A glutamate, flanked on its helix by an arginine and a tyrosine, is the most distinctive residue of this site. The target is the OmpA-like domain of peptidoglycan-associated lipoprotein from Mesorhizobium japonicum, and the binder is a nanobody. All structures and binding outcomes here are computed predictions, not measurements.

Target sequence: AQDFTVNIGDRIFFDTDSSSIRADAQTTLARQAQWLNQYKQYAIVVEGHADERGTREYNLALGARRAAAARDFLVSKGVASSRLKTISYGKERPVAVCDDISCWSQNRRAVTTLSGAG

Starting nanobody: EVQLLESGGGEVQPGGSLRLSCAASGFTLSNSIMSWYRQAPGKQREWVSVILTDGSTYYAESVKGRFTISRDNAKNTLYLQMSSLRAEDTAVYYCTSLRFLDPGYTRFVAYWGQGTLVTVKP

Backbone model:
């Protein structure tokens, strides 16, 4: 599990109001998929997040779009869809809390989490 | 049981128009975040539009100004009015509903319809 977070990278980032998979994100997700196809014992939850701007409902919808985009990319790289679930947290799980671009950019993300070996 | 059934797809010439419908059952459509997605052959599924419970609408940049999402609460039906259609709009279009699983609104499940094919002929 630490190998995934440290060596592969468990998260990708998005531009403001976007759910498009950026080129850097495509590289990260491809590496994630390769790792996940090697370690098939893990179930996977893709978590979508937004920064604090906008209404709660808008951000829940945006988080859902981000999670779905990341999930669909992993499926396109051979990860079995039965292993994947998506969750949106909207703006409710910030990793950085401050009122500027440095925090918001860190919060605009999709995180691939490994649930217990099942 | 939640069900979403899309209809209205078909073949159309470039510049043409279509209206897609999504009949919802098993829940009240106006209490859910409703979206349209599409998937072109060989491509990733992409988001098209969303209507929030308060009626606010948002669109992907590629369809802004050409597509309109709306709903008819009396018929429990979601619509996508598509105009100025282009070849790149050819895709299977899916209706989705986001349903919250917990009272804190921190987890939700997306329900998907089976899709309706739109083909824009050259």
């Amino acid at each position: 599990a630490q190998d995934f977070t440290v060596n592969i990278g468990d998260r990708i980032f998005f531009d403001t109001d976007s759910s498009s998979i950026r080129a850097d994100a495509q590289t990260t997700l491809a590496r994630q998929a390769q790792w996940l196809n090697q370690y098939k014992q893990y179930a996977i939850v893709v978590e979508g997040h937004a920064d604090e701007r906008g209404t709660r409902e808008y951000n829940l919808a945006l988080g859902a779009r981000r999670a779905a985009a990341a999930r669909d990319f992993l499926v396109s790289k051979g990860v079995a869809s039965s292993r994947l679930k998506t969750i949106s947290y909207g703006k409710e799980r910030p990793v950085a809390v401050c009122d500027d671009i440095s925090c918001w950019s860190q919060n605009r993300r999709a995180v691939t989490t490994l649930s217990g070996a099942g | 049981e939640v069900q979403l059934l899309e209809s209205g797809g078909g073949e159309v010439q470039p510049g043409g128009s279509l209206r897609l419908s999504c009949a919802a059952s098993g829940f009240t459509l106006s209490n859910s975040i409703m979206s349209w997605y599409r998937q072109a052959p060989g491509k990733q599924r992409e988001w098209v539009s969303v209507i929030l419970t308060d009626g606010s609408t948002y669109y992907a940049e590629s369809v802004k100004g050409r597509f309109t999402i709306s709903r008819d609460n009396a018929k429990n039906t979601l619509y996508l009015q598509m105009s100025s259609l282009r070849a790149e709009d050819t895709a299977v279009y899916y209706c989705t509903s986001l349903r919250f699983l917990d009272p804190g609104y921190t987890r939700f499940v997306a329900y998907w319809g089976q899709g309706t094919l739109v083909t824009v002929k050259p």

Numbering is sequential along each chain, not by an antibody scheme. Residues belong to the binder unless marked as the target's.

Q: In round 1, what does T53R/Y105I do to the starting design?

A: The pair is predicted to be tolerated, without gain, so the start remains the running best. Neither design docks convincingly, leaving no contacts by which to judge these CDR2 and CDR3 replacements.

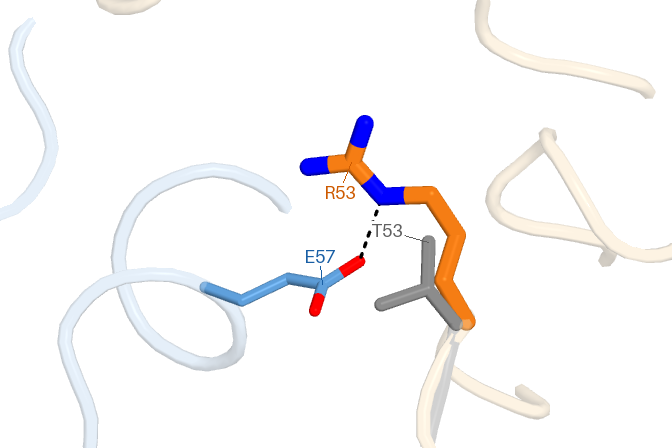
T53R is shown with target E57, with the old side chain gray, the new one orange and the target residue blue. Only one of the repeated predictions is pictured each time, with dashes for its possible hydrogen bonds; the text counts only contacts that most of the models share.

Q: How does L52H/T53I/T106V/F108T fare in round 2?

A: Predicted binding is weaker, and the start is kept. CDR3 gives up an aromatic ring, but without a reliable placement for either design, the cause is unknown.

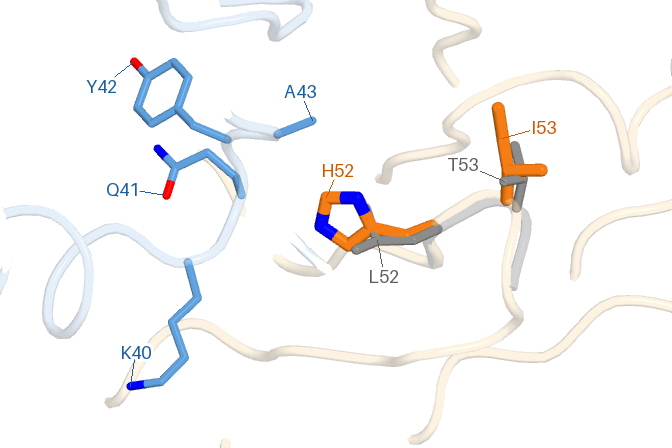
L52H/T53I appears with target K40, Q41, Y42 and A43, the old binder overlaid on the new pose.

Q: What comes of Y58H/Y105G/F108Y in round 3?

A: It is predicted to boost binding and becomes the running best. The nanobody now takes a definite position, with H58 in CDR2 against target Y58. In CDR3, G105 grazes target L60 and S88, while Y108 rests on target A64, T86 and I87 and hydrogen-bonds to that threonine. The added hydroxyl or the reduced bulk at 105 may help, but no replacement is tested alone.

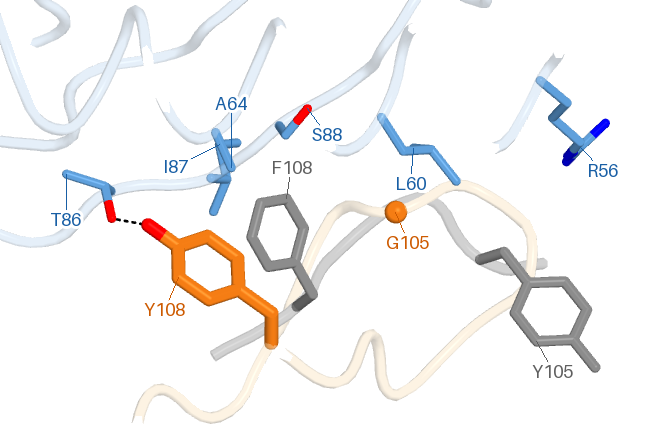
Y105G/F108Y is shown with target R56, L60, A64, T86, I87 and S88.

Q: Round 4 brings L52Y/T53R/G104D/G105F. What follows?

A: Predicted binding is far weaker, and the set is dropped. Previously L52 lay against target E57 and Y58, and T53 hydrogen-bonded to target E57. Now no dependable pose remains. Although arginine could complement the glutamate's charge, the larger side chains may crowd this patch.

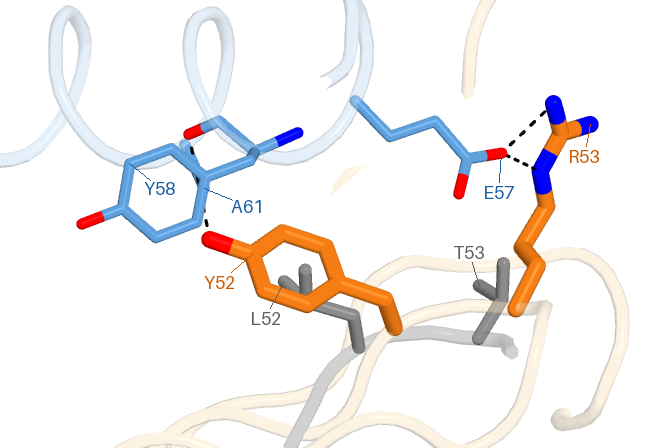
L52Y/T53R appears with target E57, Y58 and A61.

Q: What is the effect of T53S/G104R/G105Y in round 5?

A: Predicted binding is about the same, so the round 3 design stays. S53 keeps threonine's hydroxyl and its hydrogen bonds to target E57, though not its packing. R104 and Y105 only brush the target. Elsewhere, Q44 loses its bonds to target D72 and S76, and T106 leaves target Y89.

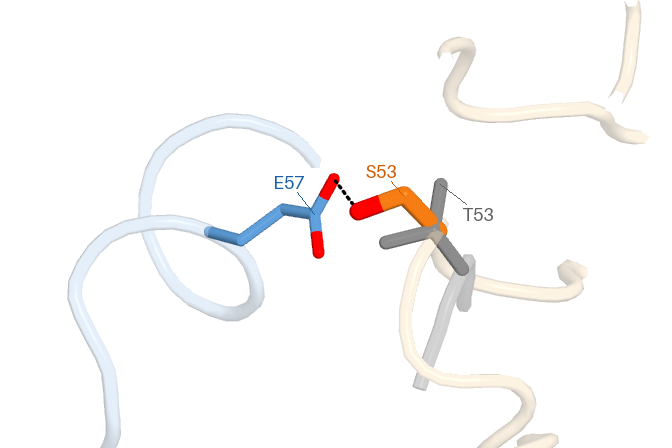
T53S is shown with target E57.

Q: And I33K/H58I in round 6?

A: It is predicted to be severely damaging and is discarded. I33 in CDR1 sat against target E57 and A61, and H58 against target Y58, but the variant has no settled placement. Putting a charge at a packing position, removing a ring beside the tyrosine, or both could be responsible.

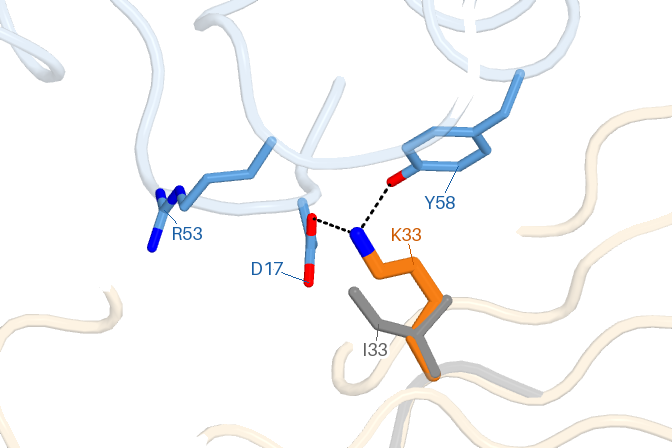
I33K appears with target D17, R53 and Y58, the old binder overlaid on the new pose.

Q: Where does S32Y/D54S/G104R/G105Y lead in round 7?

A: It is predicted to be roughly neutral and is not adopted. D54S removes a negative charge near target E57, but Y32 and R104 make no lasting contact and Y105 only skims target R93. The pose shifts, gaining packing on target Y89 and E92 while losing contacts with target A61 and D72, changes that may cancel out.

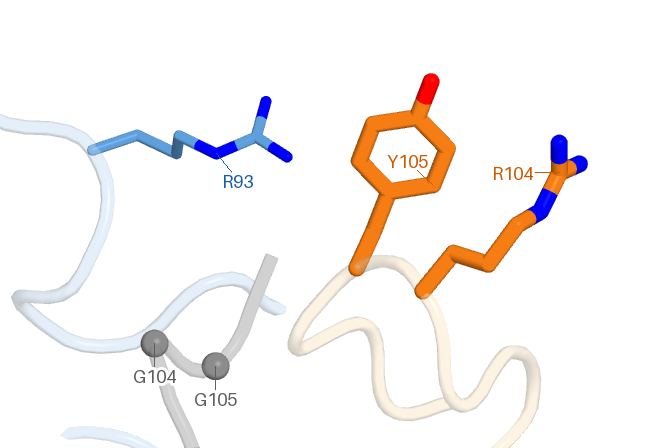
G104R/G105Y is shown with target R93, the old binder overlaid on the new pose.

Q: What does round 8 show for T53Y/P103D/Y108F/A110K?

A: The set is predicted to diminish binding sharply and is rejected. It replaces two hydrogen-bonding residues, T53 at target E57 and Y108 at target T86, and no clear docking survives. Those losses are plausible causes, though the two new charges could also matter.

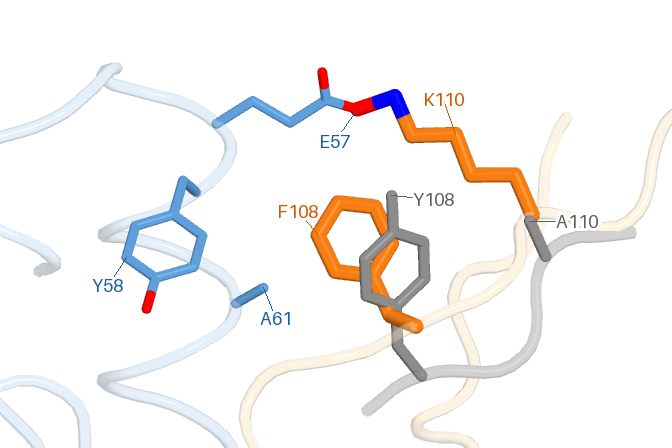
Y108F/A110K appears with target E57, Y58 and A61, the old binder overlaid on the new pose.

Q: How does T53S/V109E compare in round 9?

A: Predicted binding is slightly stronger, making this the running best. S53 preserves the hydrogen bonds to target E57, and E109 lightly meets target T86 and I87, where valine had no steady contact. As the pose shifts, I33 and L98 settle on target L60, the G105 backbone bonds to target R56, and D54's charge no longer crowds target E57. Contacts with target A61 and D72 are lost. The small gain may reflect this repositioning.

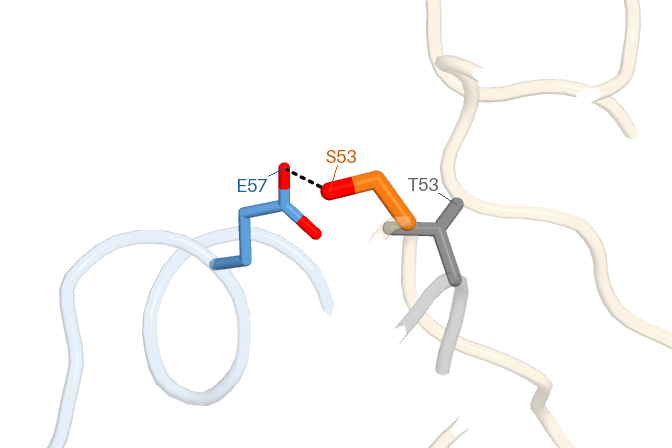
T53S is drawn alongside target E57.

Q: What happens with D54S/P103E/A110M in round 10?

A: Predicted binding is essentially unchanged, and the round 9 design stays. Unlike the shorter alanine, M110 reaches target A64, and R107 gains packing on target I87, without evident benefit. Position 54 still only brushes target E57, and 103 remains unengaged.

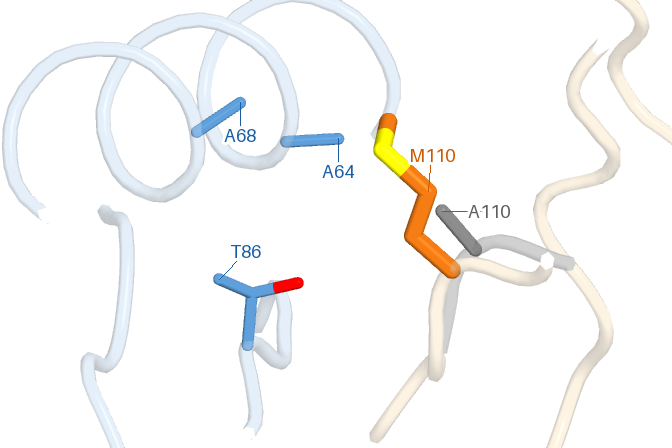
A110M is shown with target A64, A68 and T86.

Q: Round 11 makes I33Y/L52N/S53E. With what result?

A: It is predicted to be highly damaging and is set aside. All three original residues contacted target E57, and the variant cannot be placed reliably. E53 may repel that glutamate, while a bulky tyrosine and a polar asparagine may spoil the aliphatic packing around it.

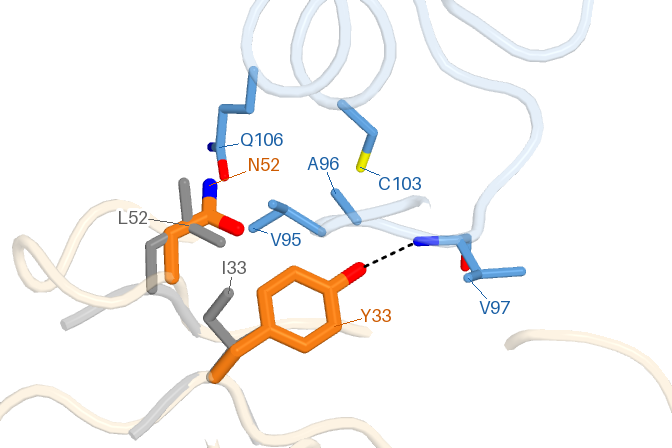
I33Y/L52N appears with target V95, A96, V97, C103 and Q106, the old binder overlaid on the new pose.

Q: What about S32Y/F100P/P103E/A110M in round 12?

A: It is predicted to be advantageous and becomes the running best. The replaced residues' contacts explain little, since only M110 touches the target, faintly, at A64. Elsewhere, Q44 gains packing on target D72 and R107 on target I87. The other three replacements appeared in neutral rounds, so P100 may help by stiffening CDR3, but its effect is not isolated.

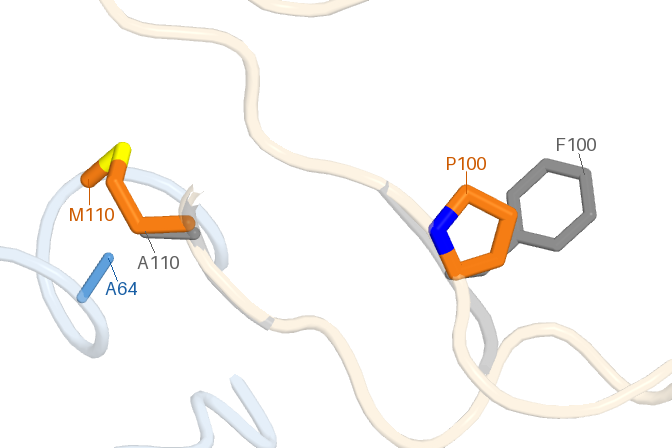
F100P/A110M is shown with target A64.

Q: How does the design respond to S53Y/P100F/R107T in round 13?

A: Predicted binding is much weaker, so the round 12 design stays. S53 bonded to target E57 and R107 lay along target I87 and Y89, whereas the variant lacks a credible pose. Tyrosine may be too large and threonine too short, and undoing the proline could contribute.

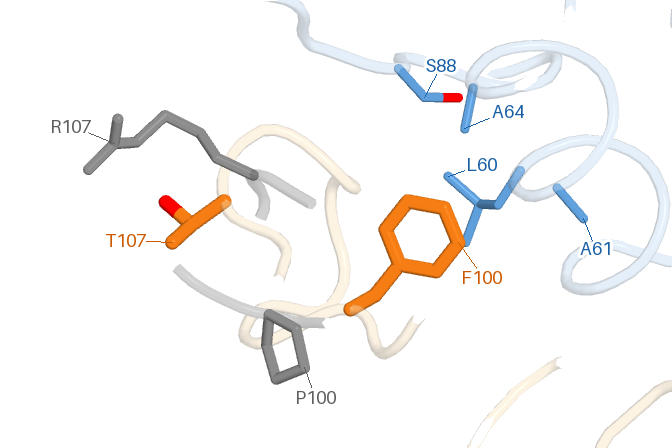
P100F/R107T appears with target L60, A61, A64 and S88, the old binder overlaid on the new pose.

Q: What does H58W/L98I/Y108W do in round 14?

A: It is predicted to diminish binding and is not kept. W58 still meets target Y58, while I98 trades target L60 for target A61. In the running best, Y108 now hydrogen-bonds to target R56, packs against target L60 and pairs backbones with target S88. W108 keeps only the last two, so the missing hydroxyl may account for part of the decline.

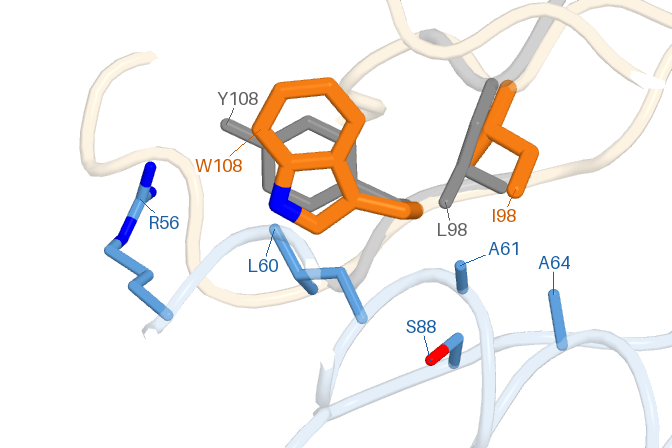
L98I/Y108W is shown with target R56, L60, A61, A64 and S88.

Q: In round 15, how does I33R/L101V/Y108F/E109Y turn out?

A: Predicted binding is far weaker, and the running best stands. With no trustworthy pose, the packing of I33 on target E57 and L60 and of L101 on target I87 is no longer seen. A positive charge at 33 and phenylalanine at 108 both recur from damaging sets, making them suspects.

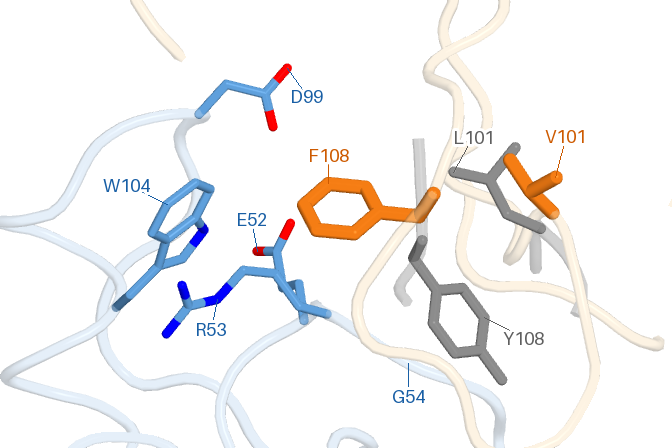
L101V/Y108F appears with target E52, R53, G54, D99 and W104, the old binder overlaid on the new pose.

Q: What results from G105Y/Y108Q in round 16?

A: The pair is predicted to be damaging and is left out. Y105 lies against target Y89 and R93, bonding to the latter, and Q108 bonds to the backbone of target I87 and S88. However, both hydrogen bonds to target R56 vanish, positions 33, 98 and 108 stop packing on target L60, and D54's charge again nears target E57. These costs apparently outweigh the new contacts.

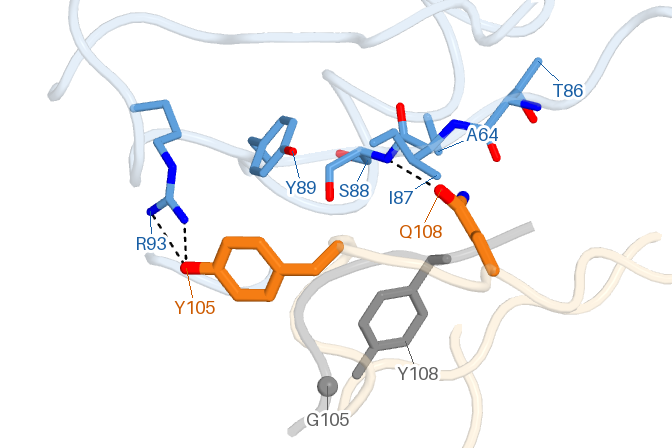
G105Y/Y108Q is shown with target A64, T86, I87, S88, Y89 and R93.

The best design overall comes from round 12 and carries S32Y/T53S/Y58H/F100P/P103E/Y105G/F108Y/V109E/A110M. Its predicted binding is far stronger than the start's, with moderate confidence in the modelled interface.

Final nanobody: EVQLLESGGGEVQPGGSLRLSCAASGFTLSNYIMSWYRQAPGKQREWVSVILSDGSTHYAESVKGRFTISRDNAKNTLYLQMSSLRAEDTAVYYCTSLRPLDEGGTRYEMYWGQGTLVTVKP

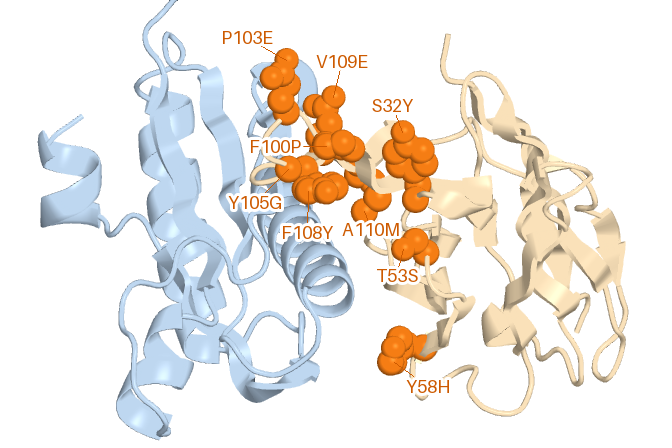
The whole final complex shows the target in pale blue and the binder in pale orange, with side chains that differ from the start as orange spheres.

The predictions favor surrounding target E57 with aliphatic I33 and L52 and a small hydroxyl side chain, serine or threonine, at 53, with the H58 ring against target Y58. In CDR3 they favor tyrosine at 108 and glycine at 105, both bonding to target R56, and leucine at 98 on target L60 and A64. L101, T106 and R107 cover target I87 and Y89. The unedited framework also contributes, with Q44 bonding to target S76, R45 forming a salt bridge with target D72 despite the nearby target R71, and W47 resting on target R65.

The predictions disfavor sets that put charged or aromatic residues at 33, place bulky or acidic ones at 53 in the docked design, or replace L52 or Y108. Because replacements always came in groups, each of these preferences is an inference.